Interviewer: The target is a Knr4/Smi1-like domain-containing protein from Cardiobacterium valvarum.

Target sequence: MLNLTTLPIEYHEQDSRKQLYRATAAQIAACEEALHFHFENDYKNLLLQYGEGTIAYCIRTYSPEKIRREQSEWLARISEYWFWDDGADILSKAQVQASICLADTFNGDEIIYRDGHYYILPRDSETIYPVGDTFTTVADWLMTSGVIYEPIPANEWTFTPFTSKRDEEDA

Starting minibinder sequence: SIVSEEELKEIIEQLKKIVKKEGIKTEFEINKAVWKFLQSEDIELDFDEIDEVKKALQEFVKSQ

Predicted structure:
Amino acid sequence: MLNLTTLPIEYHEQDSRKQLYRATAAQIAACEEALHFHFENDYKNLLLQYGEGTIAYCIRTYSPEKIRREQSEWLARISEYWFWDDGADILSKAQVQASICLADTFNGDEIIYRDGHYYILPRDSETIYPVGDTFTTVADWLMTSGVIYEPIPANEWTFTPFTSKRDEEDA
Amino acid sequence: SIVSEEELKEIIEQLKKIVKKEGIKTEFEINKAVWKFLQSEDIELDFDEIDEVKKALQEFVKSQ
């Protein structure tokens, strides 16, 4: 069973920093206030313990600052270039526009959170996947279900810290 | 598109060498190799470019 609190840390071989990019409680609180939501506990703890990076070379976790900074641009993009017409019975466009984009995958699938529930907006399909109520369930579904990715070997369930080039300048 | 078509072709050719040298075969192994290469070379690609790289490597693996 996946446990997000015990992920082995794997630094990339050429990573000269060899550090985590943990969020602070203040950064989390500022994001929650700015976007009028509360992080689900597993994701909040992941941000505090590990921060921004990649799980199993698959799931990219966003910092609170990235989530806050990029939310309006994301909303504008999905409003102009709406793709998920087959998912209307899962979430309407208006419901997606009321969601927070917290993470994505290396394939470009977007992980969104709305009213206590996680969904995936896949890059290669017009449907929407309801995937559960905790980020642990989301990660386990992505890494084991075979729906989007082939199941990932459990010995590869590691965390590799990573930050965007924009965030690197701030660190 | 973030890089030129020529740059993308060179990235694919370098990744094919890694795939062949390391005996990479599975979708996960391809994803891991692409991710590691982009990070080690400090290369940024958009998702269309990443998709093109992955597809090229999947075809290369099948041809081995």

All structures and binding effects discussed here, however plausible, are computed rather than measured.

After changing the binder's lysine 36 to alanine and aspartate 42 to alanine, does it bind more or less avidly?

Designer: Much less avidly, the prediction says, so the starting sequence remains the working design. Lys36, on the second helix, forms a salt bridge with the target's Glu10 and lies against its His12 and Tyr57. Alanine reaches only His12. The binder's next loop also loses Asp42's bonds to the target's Lys165. Either loss could contribute.

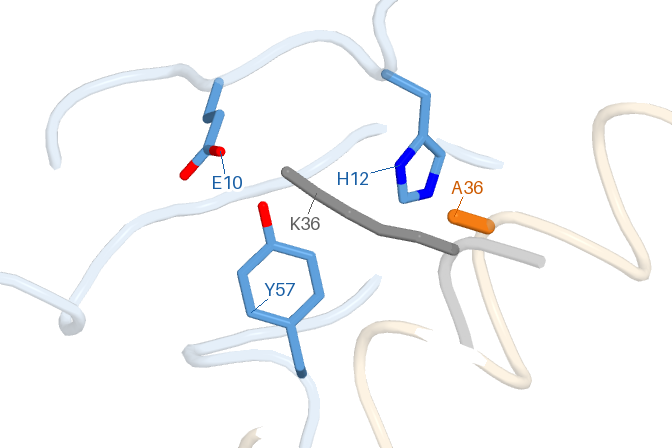
Lysine 36 to alanine near Glu10, His12 and Tyr57, with the old side chain gray, the new one orange and target residues blue. Dashes in these pictures mark polar contacts in a single prediction; the description keeps to bonds found in a majority of the models.

Interviewer: What is the expected affinity change for threonine 26 to histidine, lysine 36 to tyrosine, glutamine 39 to isoleucine and aspartate 48 to glutamine?

Designer: A large decrease. Tyr36 replaces the salt bridge to the target's Glu10 with a hydrogen bond, and Gln48, on the third helix, gives up the one to its Arg123. His26 and Ile39 keep their predecessors' contacts. Weaker charge pairing may be responsible, but no substitution is isolated.

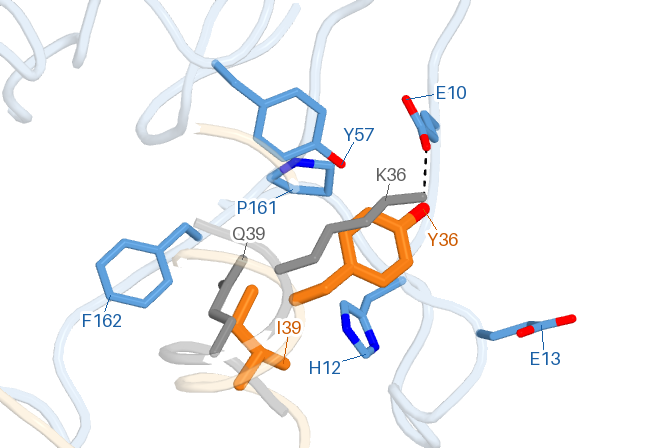
Lysine 36 to tyrosine and glutamine 39 to isoleucine, near the target's Glu10, His12, Tyr57 and Phe162.

Interviewer: For tryptophan 35 to tyrosine with isoleucine 50 to valine, which way does binding move?

Designer: Upward: predicted binding improves, and this becomes the working design. Tyr35, in the second helix, keeps an aromatic ring against the target's Tyr57 and Phe106 and adds a hydrogen bond to its Thr54. The binder's Asn31 also gains one, to the Tyr57 backbone. Val50 meets Phe106 as isoleucine did, so I suspect the tyrosine matters more.

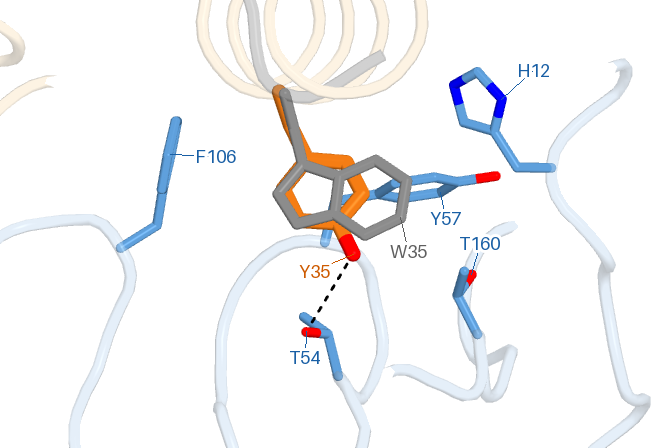
Tryptophan 35 to tyrosine among the target's His12, Thr54, Tyr57, Phe106 and Thr160.

Interviewer: After glutamate 27 to arginine, phenylalanine 28 to methionine, tyrosine 35 to glutamine and serine 40 to threonine, is binding more or less avid?

Designer: Far less avid, by prediction, and we keep the working design. The variant has no reliable placement, so only the old contacts can guide us. Phe28 rests against the target's Tyr57, Ile152 and Pro153, and Tyr35 against its Tyr57 and Phe106. Removing both rings plausibly strips away much of the hydrophobic fit.

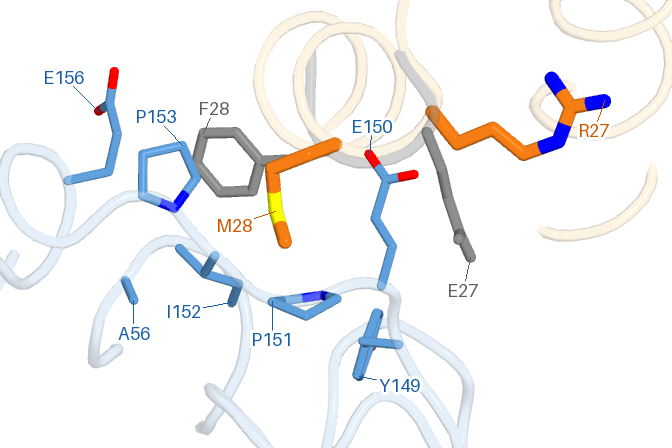
Phenylalanine 28 to methionine and glutamate 27 to arginine, laid onto the earlier pose near the target's Glu150, Ile152 and Pro153.

Interviewer: What affinity change is expected from lysine 32 to methionine and glutamine 39 to histidine?

Designer: A steep decrease, with no trustworthy bound arrangement. Lys32, on the second helix, lies along the target's Tyr57 and pairs with its Glu156. Methionine offers similar length without the charge. Histidine also puts a rigid ring where Gln39 meets the target's His12, so the cause stays open.

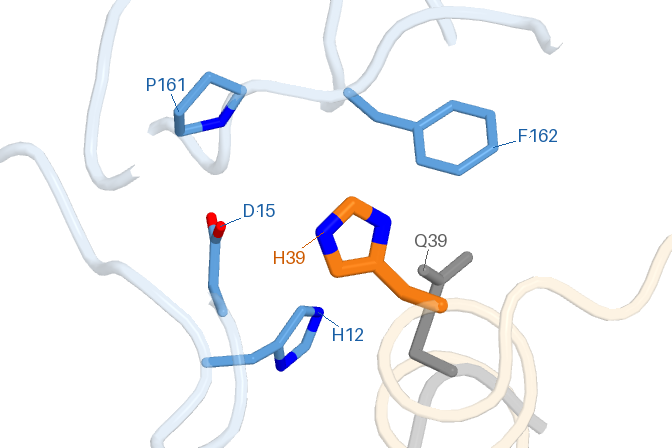
Glutamine 39 to histidine near the target's His12 and Phe162.

Interviewer: Give the direction of any change for asparagine 31 to histidine and serine 40 to alanine.

Designer: Downward: modelled binding deteriorates. His31 keeps the hydrogen bond to the target's Tyr57 backbone and adds contact with Cys58, while Ala40 loses a backbone bond to its His12. The binder's Val34 and Lys54 both lose contact with the target's Phe106, so the bulkier ring may disturb the neighboring fit.

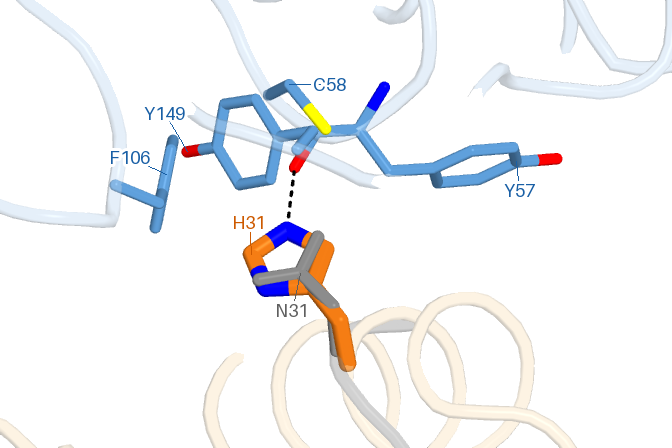
Asparagine 31 to histidine beside the target's Tyr57, Cys58 and Phe106.

Interviewer: After glutamine 39 to methionine and phenylalanine 47 to alanine, does the binder hold more or less avidly?

Designer: More avidly, the prediction suggests, and both carry forward. Met39 keeps the target's His12 and reaches its Phe162, a good partner for a flexible nonpolar chain. On the third helix, Ala47 only grazes the target's Asn107, Gly108 and Arg123, where phenylalanine made fuller contact. The binder's Lys54 switches its hydrogen bond from the Phe106 backbone to Asn107. Perhaps the smaller residue lets that helix settle differently.

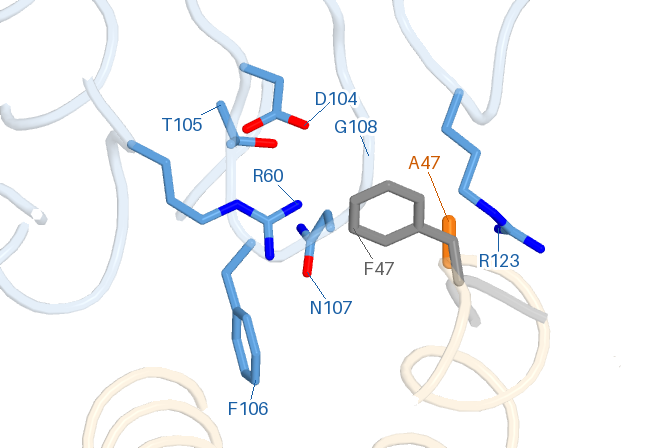
Phenylalanine 47 to alanine near the target's Phe106, Asn107, Gly108 and Arg123.

Interviewer: What is the expected affinity change for lysine 9 to glutamine, glutamate 27 to proline, leucine 38 to valine and serine 40 to alanine?

Designer: An increase, giving a new working design. Glu27 sat near the target's Glu150, negative charge beside negative charge. Pro27 keeps the contact without that repulsion, and proline suits the start of a helix. Val38 still meets the target's Phe106, Gln9 makes no lasting contact, and Ala40 gives up its bond to the target's His12. Charge relief is plausible, though the four share the result.

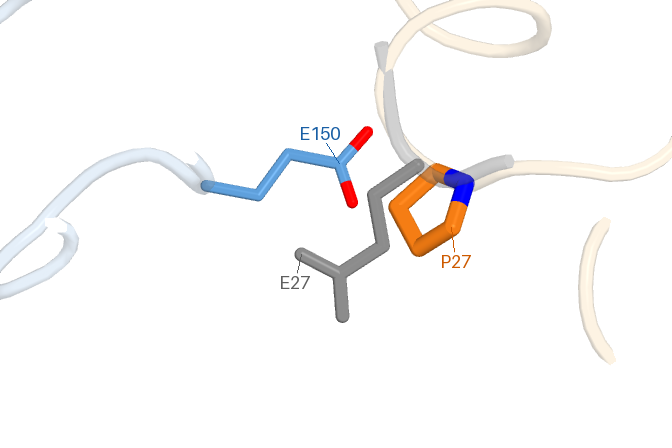
Glutamate 27 to proline beside the target's Glu150.

Interviewer: Which way does binding go with lysine 32 to glutamate and lysine 36 to phenylalanine?

Designer: Sharply downward in the prediction, with no dependable pose. Both lysines lie against the target's Tyr57, and Lys32 pairs with its Glu156. Glutamate would turn that attraction into repulsion, while phenylalanine removes another positive charge near the target's Glu10.

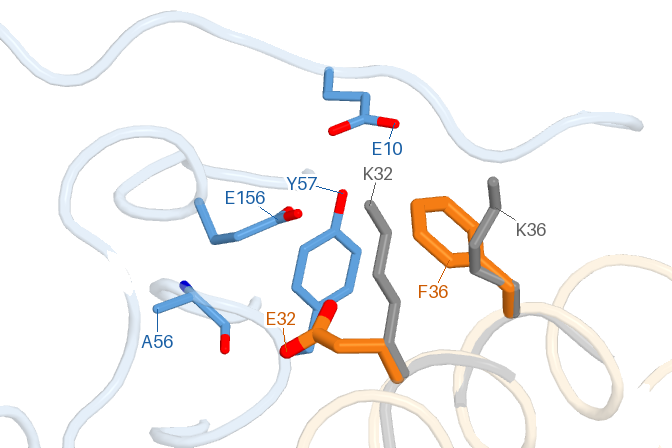
Lysine 32 to glutamate and lysine 36 to phenylalanine, laid onto the earlier pose near the target's Glu10, Tyr57 and Glu156.

Interviewer: After proline 27 to alanine and aspartate 42 to glycine, is binding more or less avid?

Designer: Apparently neither; predicted binding looks unchanged, and the working design stays. Ala27 trades proline's packing against the target's Glu150 for a backbone hydrogen bond. Gly42 loses the salt bridge to its Lys165, so that pair seems dispensable, at least in this combination.

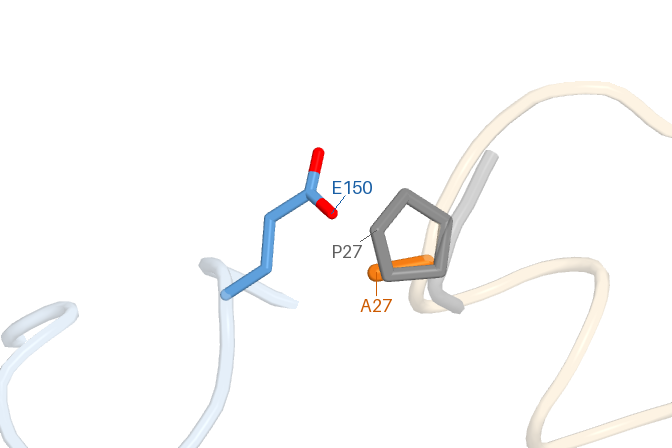
Proline 27 to alanine beside the target's Glu150.

Interviewer: What affinity change do you expect for lysine 32 to arginine and aspartate 42 to lysine?

Designer: A decrease. Arg32 preserves the contacts with the target's Tyr57 and Glu156, while Lys42 pairs with its Asp170 instead of Lys165. The contacts don't readily explain the decline, though a positive charge near Lys165 may be unwelcome.

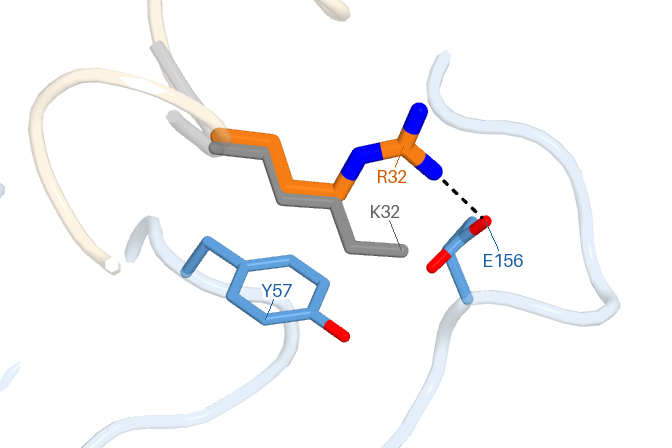
Lysine 32 to arginine beside the target's Tyr57 and Glu156.

Interviewer: Indicate the direction for tyrosine 35 to serine, aspartate 48 to asparagine, aspartate 51 to tyrosine and lysine 54 to leucine.

Designer: Downward: computed binding weakens. Ser35 no longer reaches the target's Thr54 or Thr160. On the third helix, both salt bridges to its Arg123 disappear, as does the hydrogen bond to its Asn107. The binder shifts, and its Phe28 leaves the target's Tyr57 and Pro153. New hydrogen bonds from Asn48 and Tyr51 apparently don't compensate.

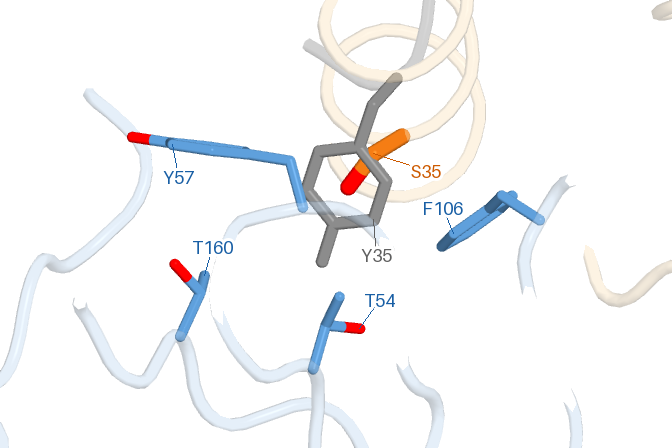
Tyrosine 35 to serine near the target's Thr54, Tyr57, Phe106 and Thr160.

Interviewer: After threonine 26 to valine and aspartate 42 to valine, does it bind more or less avidly?

Designer: Much less avidly, as modelled. Neither valine holds on to the target. Thr26 only brushed its Glu150, and the bridge to its Lys165 was lost harmlessly with glycine, so those losses explain little. Both positions lie in binder loops, where a branched nonpolar residue might disfavor the required shape.

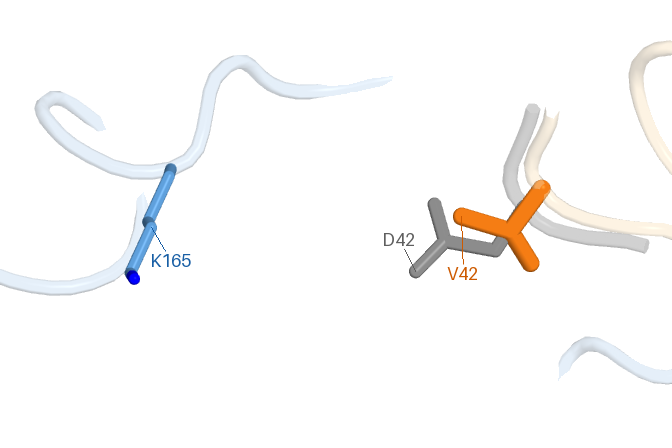
Aspartate 42 to valine near the target's Lys165.

Interviewer: What is the expected affinity change for valine 34 to tyrosine and alanine 47 to serine?

Designer: A large decrease, and the binder's position becomes uncertain. Val34, on the second helix, sits against the target's Phe106, where a tyrosine ring may not fit. Serine is a modest change at a position with little contact, so I suspect crowding at 34.

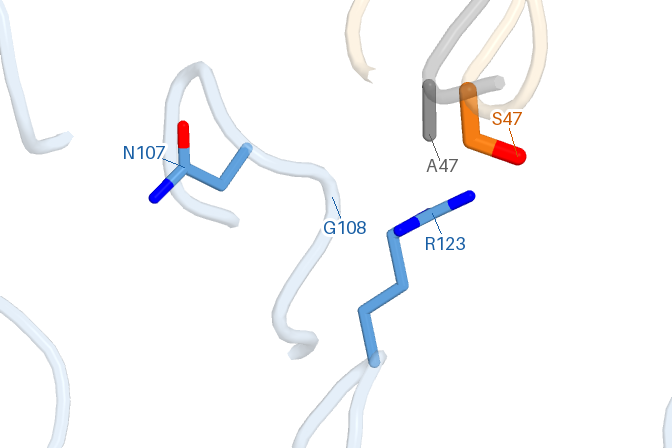
Alanine 47 to serine, laid onto the earlier pose near the target's Asn107, Gly108 and Arg123.

Interviewer: Which way does binding move for threonine 26 to aspartate and proline 27 to serine?

Designer: In neither direction, by prediction, so neither is kept. Asp26 has no lasting target contact, and Ser27 only skims the target's Glu150. Proline, alanine and serine all appear acceptable at 27, consistent with shedding glutamate mattering more than gaining proline.

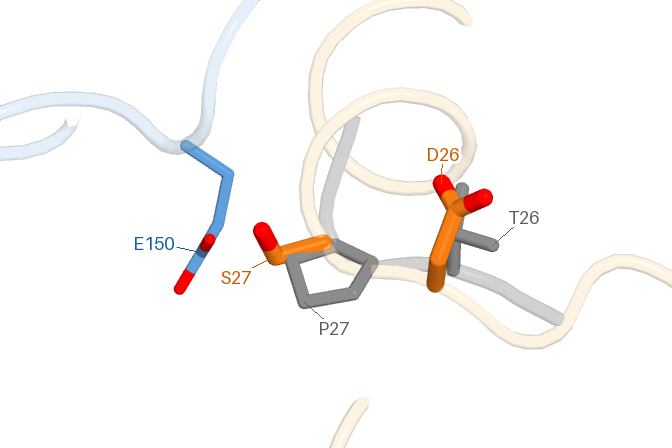
Proline 27 to serine and threonine 26 to aspartate near the target's Glu150.

Interviewer: After phenylalanine 28 to leucine, lysine 32 to glutamate, lysine 36 to arginine and lysine 54 to arginine, is binding more or less avid?

Designer: Far less avid in the prediction, which finds no convincing placement. The arginines preserve charge, but leucine removes the ring lying against the target's Tyr57, Ile152 and Pro153, and Glu32 would again face its Glu156. Either could undermine this end of the second helix.

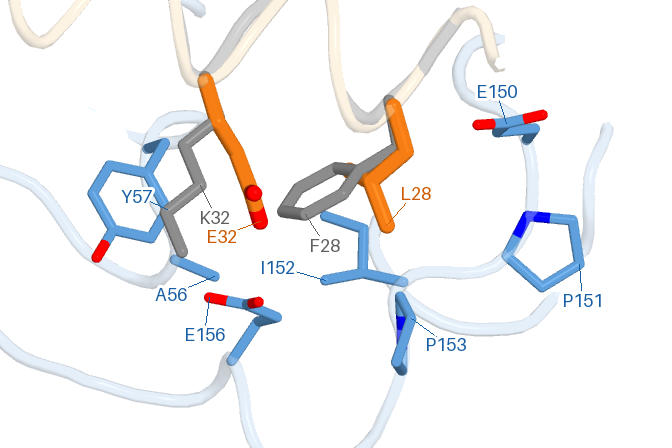
Phenylalanine 28 to leucine and lysine 32 to glutamate, laid onto the earlier pose near the target's Tyr57, Ile152, Pro153 and Glu156.

Interviewer: What affinity change is expected for asparagine 31 to glutamine and valine 50 to isoleucine?

Designer: None to speak of, and the working design stands. Gln31 keeps the hydrogen bond to the target's Tyr57 backbone and reaches its Phe106, which Ile50 touches as valine did. Both sites seem to accept an extra carbon, supporting the idea that Tyr35 drove the earlier step's gain.

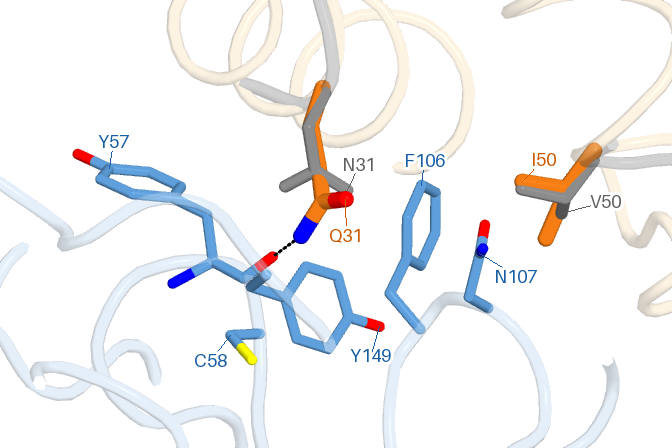
Asparagine 31 to glutamine and valine 50 to isoleucine near the target's Tyr57, Phe106 and Asn107.

Interviewer: Give the direction for phenylalanine 28 to tyrosine and lysine 54 to serine.

Designer: Steeply downward in predicted binding, with no credible pose. Tyrosine adds a hydroxyl where Phe28 nestles against the target's Ile152 and Pro153, possibly without room or a partner. Serine is probably too short for Lys54's bond to the target's Asn107. This step can't separate the two.

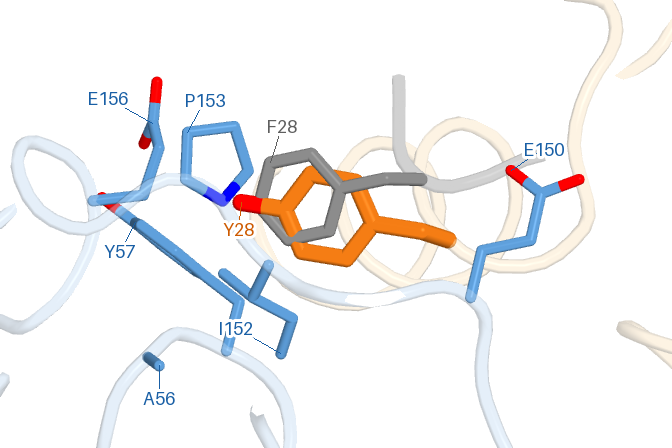
Phenylalanine 28 to tyrosine among the target's Tyr57, Ile152, Pro153 and Glu156.

Interviewer: After serine 1 to glycine, methionine 39 to glutamine, alanine 47 to phenylalanine and aspartate 51 to alanine, is binding more or less avid?

Designer: Less avid, the prediction says, so none is kept. Gln39 loses the target's Phe162, and Ala51 loses a salt bridge to its Arg123, while Gly1 makes no steady contact. Phe47 regains contact with the target's Phe106, Asn107 and Gly108, yet that added surface doesn't rescue the variant.

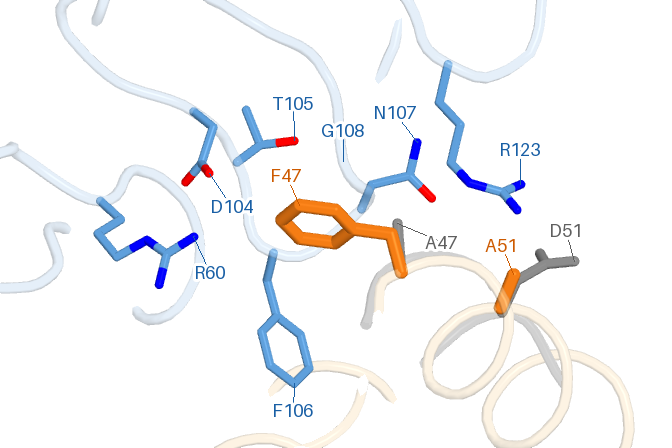
Alanine 47 to phenylalanine and aspartate 51 to alanine near the target's Phe106, Asn107, Gly108 and Arg123.

Interviewer: Which design comes out best overall?

Designer: The working design from step eight, predicted to bind far better than the start, with a confidently modelled interface. It carries Gln9, Pro27, Tyr35, Val38, Met39, Ala40, Ala47 and Val50.

Final sequence: SIVSEEELQEIIEQLKKIVKKEGIKTPFEINKAVYKFVMAEDIELDADEVDEVKKALQEFVKSQ

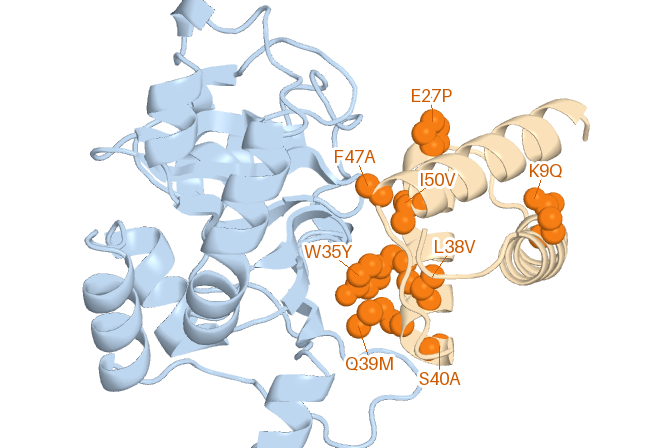
The final complex, with the target pale blue, the binder pale orange and side chains that differ from the start as orange spheres.

Interviewer: What does this target want from a binder?

Designer: The predictions favor a second helix that covers the target's Tyr57 and Phe106. On the binder, that means phenylalanine at 28, an amide at 31 for the Tyr57 backbone, tyrosine at 35 for Thr54, and lysines at 32 and 36, the former pairing with Glu156. Compact nonpolar residues at 34, 38 and 50 meet Phe106, and methionine at 39 reaches Phe162. On the third helix, they favor a small residue at 47, aspartates at 48 and 51 for the target's Arg123, and Lys54 for its Asn107.

They argue against negative charge at binder positions 27 and 32, bulky rings at 31 and 34, replacing the rings at 28 and 35, and valine in the loops at 26 and 42. Since every step combines substitutions, each single-position preference remains an inference.